Researcher: The target is a RelE/ParE family toxin of a type II toxin-antitoxin system from Cytophagales: MEKEETREYQVEFTPLSRYYFYEVLEYLYGLYPIGRAEQLADELEGMAQGLNYLPHRGKKEKWLSGREREYRFLLFNRTKRADIKIIYYIQENEGKVYVTDFFPTEMDIDKITGRSS

The starting design is a 92-residue minibinder: MVAEIFRRHYERARDSDIDAYRALRDFEAELRAEGPVSRAELEASLSLKELAIFFRWVRAAIERGFEDEPVPILDASGREMTLREIADALVR

What is the site like?

Modeller: It is mostly helical. The target's F21, Y22 and L25 form a hydrophobic patch, with strand residues F13 and F102 nearby and the acidic E23, E26, E38, D42 and E45 around it. The binder's fourth helix lies across this surface, with support from its first and fifth. Structures and binding outcomes here are all predictions, not measurements. Each step is compared with the parent, the best design up to that point.

Researcher: The first replacement is F55→K. The binder's F55, on helix 4, packs against the target's Y22. What happens?

Modeller: The variant is predicted to bind much worse, with no reliable placement on the target. Lysine probably cannot supply the flat, nonpolar face that a ring offers Y22. The starting design remains the parent.

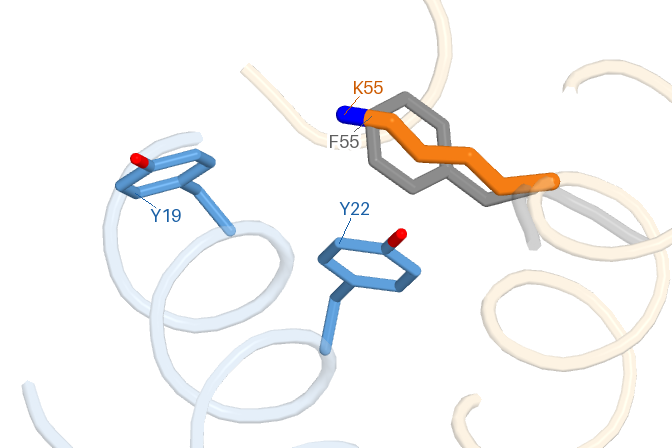
F55→K near target Y19 and Y22, with the old side chain gray, the new one orange and target residues blue. These views use one predicted model apiece and draw its polar contacts as dashes; the description keeps to bonds found in a majority of the models.

Researcher: And L48→P? This helix 4 leucine nestles among the target's F13, R18, F21, E45 and F102, and its backbone hydrogen-bonds to E45.

Modeller: It is predicted to be strongly deleterious and is dropped. No dependable complex emerges. Proline lacks both leucine's reach and a backbone NH, so packing and hydrogen bonding may suffer together.

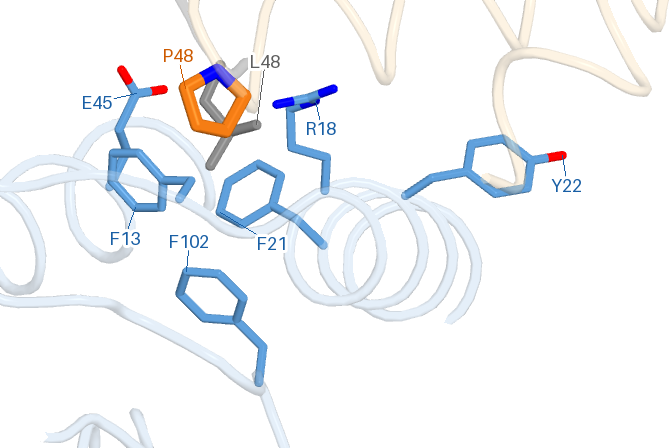
L48→P amid target F13, R18, F21, E45 and F102.

Researcher: What about A52→W, where the binder's alanine rests on the target's F21, Y22 and L25?

Modeller: That is predicted to be neutral, so the parent stands. Tryptophan leaves F21, keeps Y22 and L25, and reaches Y29 and E26, hydrogen-bonding to the latter. The binder's R14 gains a salt bridge to target E38, but its F55 and I53 lose their packing on Y22 and E38. The large ring seems to trade one set of contacts for another.

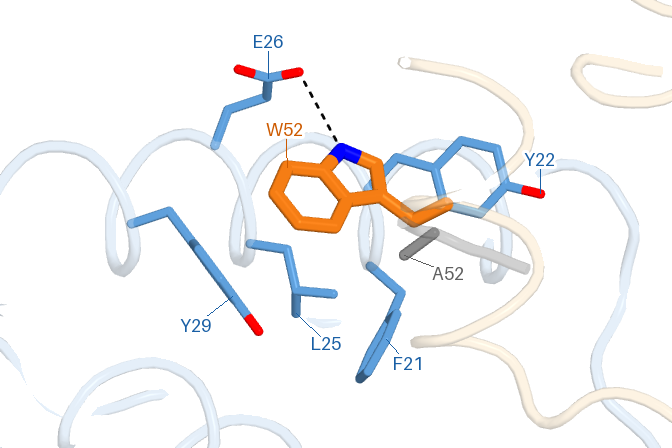
A52→W with target F21, Y22, L25, E26 and Y29.

Researcher: Next is R56→H, further along helix 4. The arginine forms a salt bridge with the target's E26 and lies against Y29.

Modeller: The modelled interaction gets stronger, and this becomes the parent. Histidine hydrogen-bonds to E26 and packs against both E26 and Y29, although the binder's K49 slips off target F21. A compact ring may fit here better than a long, flexible chain while still giving the carboxylate a partner.

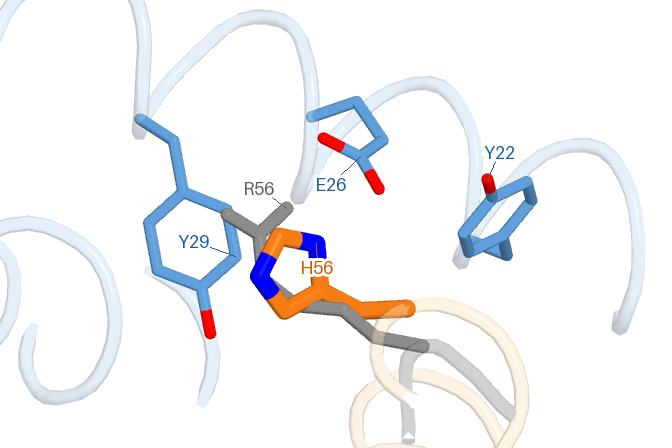
R56→H beside target Y22, E26 and Y29.

Researcher: How does Y10→K fare? In this parent, the helix 1 tyrosine only grazes the target's E38.

Modeller: It scores far below the parent and is set aside. Lysine does form a salt bridge with E38, and the binder's K49 regains target F21. However, the binder's R39 comes close to the target's R18, bringing two positive charges together. That might contribute, but the contacts do not clearly explain so large a drop.

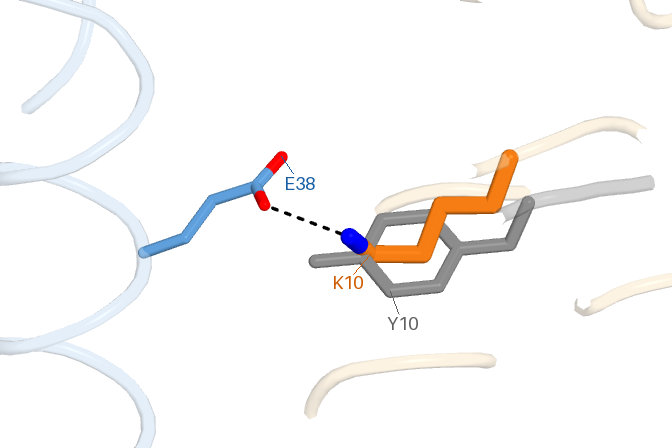
Y10→K next to target E38.

Researcher: Now take E43→S/L48→R/F55→R. The binder's E43, on helix 3, has no lasting target contact, L48 occupies the pocket by target F13, F21 and F102, and F55 leans on Y22.

Modeller: This variant is far less likely to bind, by the model, and none of it is kept. Its position on the target is uncertain. Putting charges at two nonpolar contacts is a plausible cause, though the three effects cannot be separated.

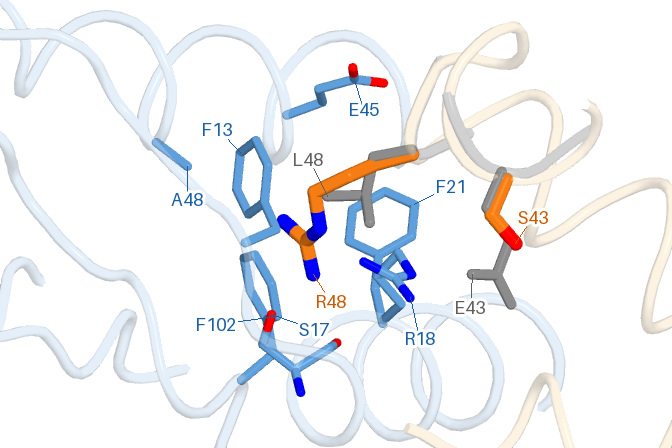
L48→R and E43→S, with target F13, R18, F21, E45 and F102.

Researcher: And Y10→R/L48→Q/K49→Y? Besides Y10's light touch on target E38 and L48's pocket, this involves the binder's K49, which contacts A41, forms a salt bridge with D42 and hydrogen-bonds to E45 through its backbone.

Modeller: Predicted binding is much worse, so the parent is unchanged. Again there is no trustworthy complex to inspect. A polar glutamine may sit poorly among the pocket's phenylalanines, and tyrosine gives up the charge pairing with D42, but no single replacement can be blamed.

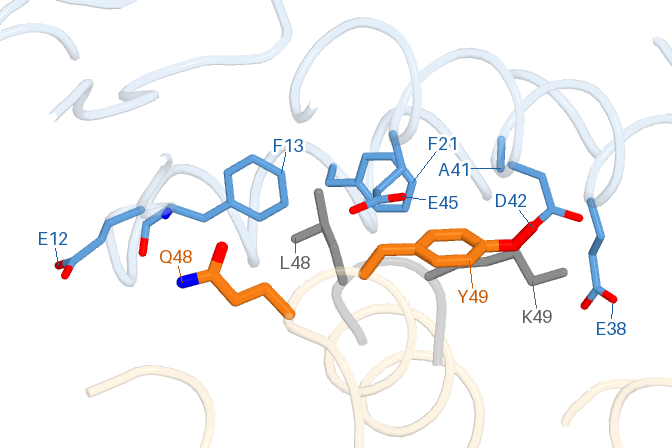
K49→Y and L48→Q near target F13, F21, D42 and E45.

Researcher: I53→H/F55→D/H56→S alters the middle of helix 4. I53 packs on the target's E38, F55 on Y22, and H56 on Y29 and E26, with a hydrogen bond to E26.

Modeller: The modelled interaction gets much weaker, and the set is discarded. The binder's H53 packs against and hydrogen-bonds to target Y29, but D55 and S56 make no sustained contact. Its L48 also loses target R18, and K49 loses its backbone bond to E45. Removing two rings and adding an acid near an acidic surface probably outweighs the gains.

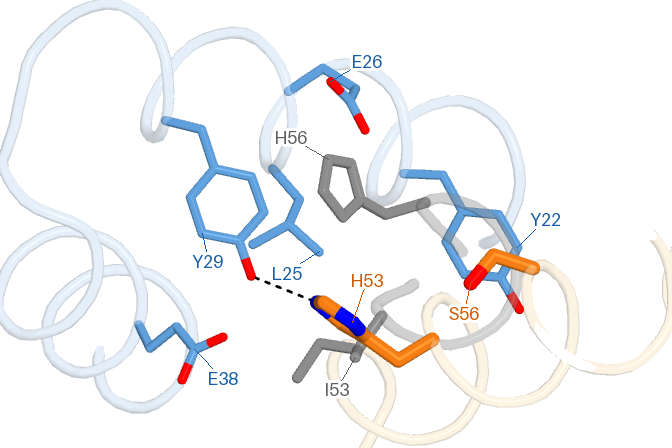
I53→H and H56→S with target Y22, L25, E26, Y29 and E38.

Researcher: What does L48→F do, given that the leucine touches the target's F13, F21 and F102, as well as R18 and E45?

Modeller: The variant scores far below the parent, which stays, and it cannot be placed with confidence. Being hydrophobic is apparently not enough. The pocket may suit leucine's branched shape and have no room for a rigid ring.

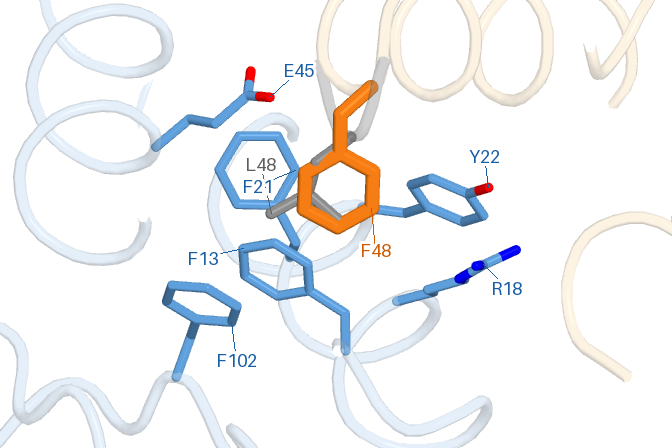
L48→F among target F13, R18, F21, E45 and F102.

Researcher: Over on helix 5 there is V91→A. The valine sits against the target's Y19.

Modeller: The variant scores level with the parent and is not adopted. Alanine still touches Y19, which suggests that valine's extra methyl groups add little at this edge.

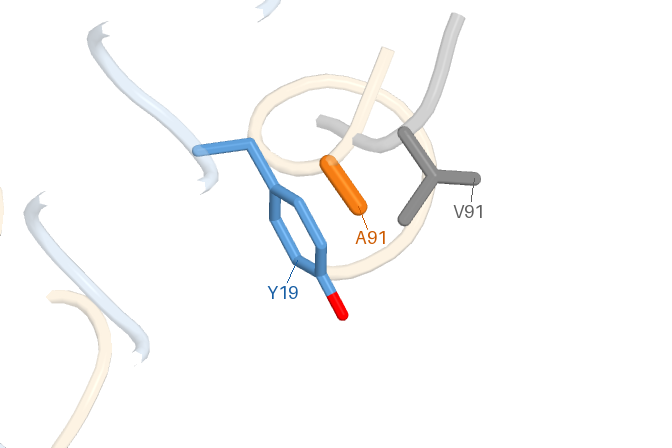
V91→A beside target Y19.

Researcher: Then L48→K, again replacing the leucine between the target's phenylalanines, R18 and E45?

Modeller: By the model, it is much less likely to bind, so leucine stays. No convincing binding mode appears. Although lysine could in principle pair with E45, it would probably bring its charge into nonpolar surroundings close to the positive R18.

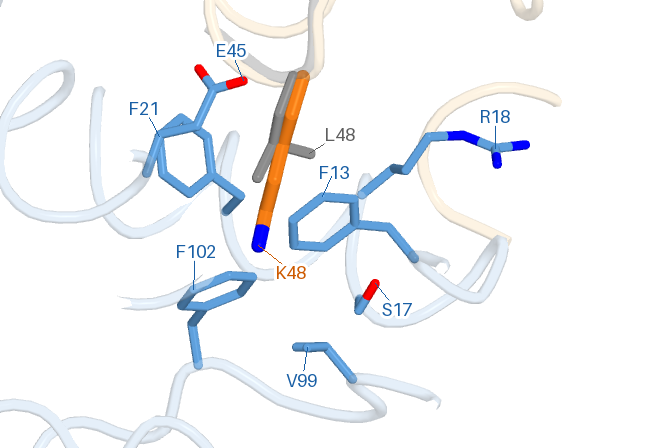
L48→K with target F13, R18, F21, E45 and F102.

Researcher: R92→Q changes the binder's C-terminal residue, which has no persistent contact with the target.

Modeller: This replacement is predicted to be beneficial and joins H56 in the new parent. Glutamine only brushes the target's P15 and R18, too little to explain the gain. Removing a positive charge near R18 may help, but that is an inference.

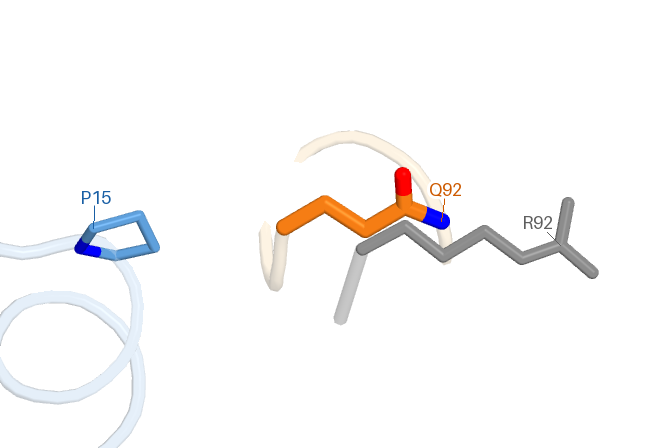
R92→Q near target P15.

Researcher: What about Y10→K/K49→S/F55→Y? Here the binder's Y10 packs on target E38 and F55 on Y22, while K49 has its salt bridge to D42 and backbone bond to E45.

Modeller: The variant is predicted to bind better, and all three are carried forward. S49 hydrogen-bonds to the target's D42 and E45, keeps the backbone bond, and packs against F21, A41 and D42. Y55 stays on Y22, while K10 hardly reaches E38. The binder's S47 also gains a hydrogen bond to E45, and I53 meets target L25. A small hydroxyl side chain may let the helix seat more snugly, but the credit belongs to the set. Y10→K alone was strongly deleterious in the predictions for an earlier parent, so its effect may depend on context.

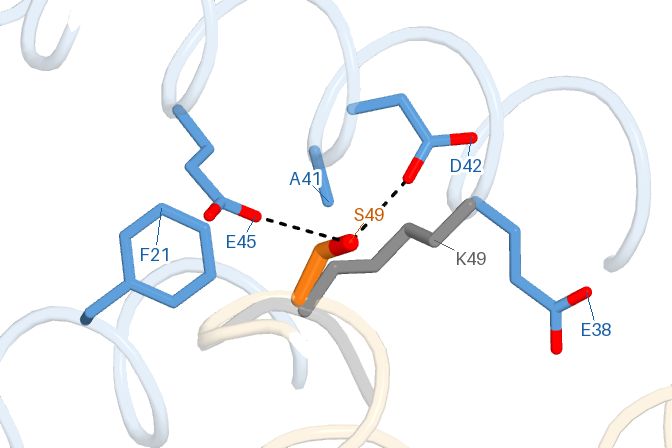
K49→S with target F21, E38, A41, D42 and E45.

Researcher: From that parent, how does Y55→W do? The tyrosine packs against the target's Y22.

Modeller: Predicted binding is about the same, and tyrosine is retained. Tryptophan spreads across target Y19, Y22 and E23, while the binder's S47 loses its hydrogen bond to E45. The position seems to accept different aromatic rings without rewarding extra size.

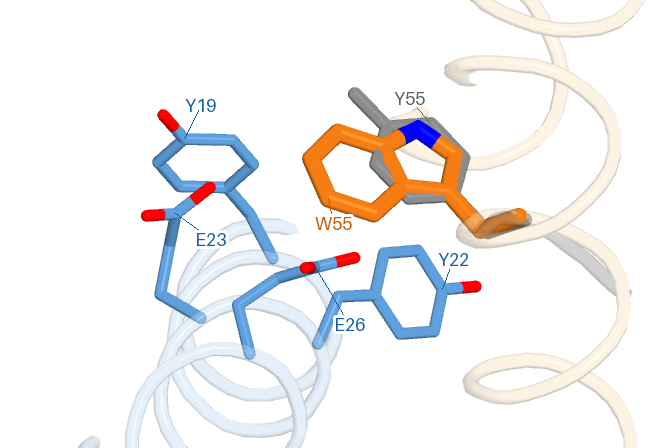
Y55→W against target Y19, Y22, E23 and E26.

Researcher: And L48→T? The leucine still contacts the target's F13, R18, F21, E45 and F102.

Modeller: The predicted effect is severely deleterious, with no well-defined complex, and the replacement is rejected. Threonine is shorter and more polar, so it would likely leave the pocket underfilled.

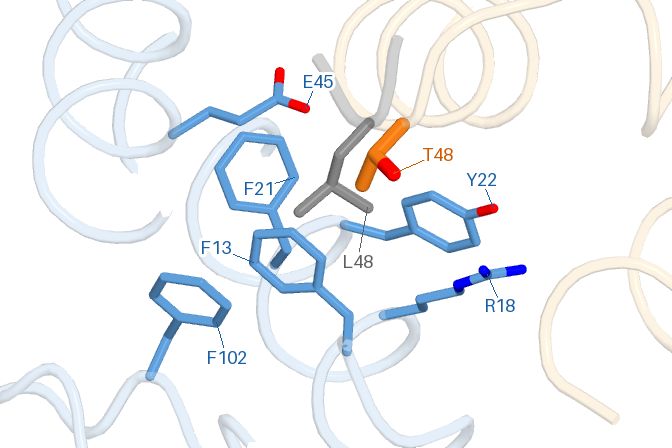
L48→T amid target F13, R18, F21, E45 and F102.

Researcher: Next comes I53→V, where the isoleucine touches the target's L25 and E38.

Modeller: The modelled interaction is essentially unchanged, so the parent keeps isoleucine. Valine preserves both contacts, suggesting that either branched side chain will do. The binder's K10 gains a salt bridge to target E38, with no evident benefit.

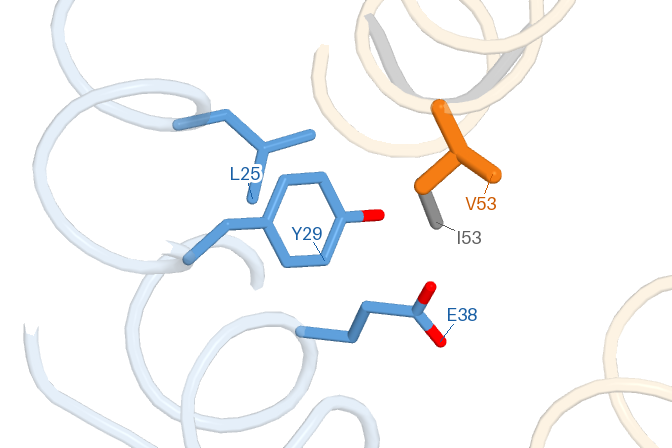
I53→V near target L25, Y29 and E38.

Researcher: Now D17→Q/I53→H/R59→K. The binder's D17, in a loop, skims the target's I34, and I53 packs on L25 and E38. R59, on helix 4, forms salt bridges with E23 and E26.

Modeller: The combination scores well below the parent, a large drop, and is not kept. Q17 has no stable contact. H53 hydrogen-bonds to target Y29 and E38 and packs on I34 and E38, but leaves L25. K59 only just reaches E23 and E26. Losing hydrophobic packing and both salt bridges may cost more than the new bonds return, though the individual shares are unknown.

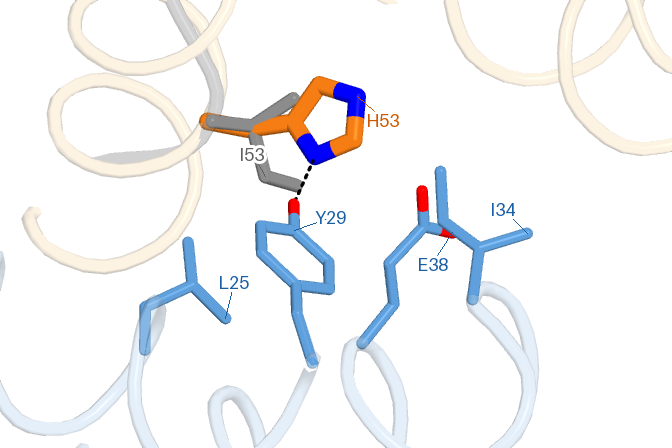
I53→H with target L25, Y29, I34 and E38.

Researcher: Which design comes out best overall?

Modeller: The one carrying Y10→K/K49→S/F55→Y/R56→H/R92→Q. It is predicted to bind far better than the start, with a confidently modelled interface. Its sequence is: MVAEIFRRHKERARDSDIDAYRALRDFEAELRAEGPVSRAELEASLSLSELAIFYHWVRAAIERGFEDEPVPILDASGREMTLREIADALVQ

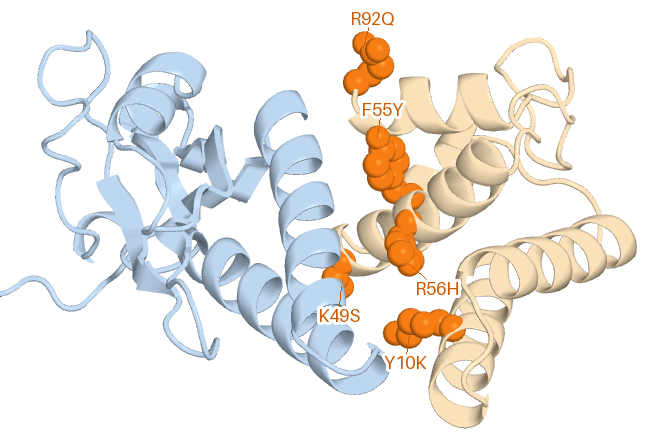
The final complex, with the target pale blue, the binder pale orange and side chains that differ from the start as orange spheres.

Researcher: So what does this target want from a binder?

Modeller: The predictions favor a helix whose nonpolar face covers the target's F21, Y22 and L25, with polar groups meeting the surrounding acids. Binder position 48 is the most demanding: it wants leucine in the pocket by target F13, F21 and F102, and proline, phenylalanine, lysine and threonine each sharply weaken predicted binding. Position 55 favors an aromatic ring against target Y22, and every variant with a charge there fares badly in the model.

Histidine is preferred to arginine at binder position 56, against target E26 and Y29. Serine at 49, bonding to target D42 and E45, and a branched hydrophobic residue at 53 look suitable, as does arginine at 59 facing E23 and E26, although the evidence at 49 and 59 comes only from combined replacements. At 92, glutamine is favored over arginine, perhaps because positive charge near target R18 is best avoided. Extra bulk at 52 or 55 brings no predicted gain, and a new salt bridge to target E38 is not enough by itself to improve a design.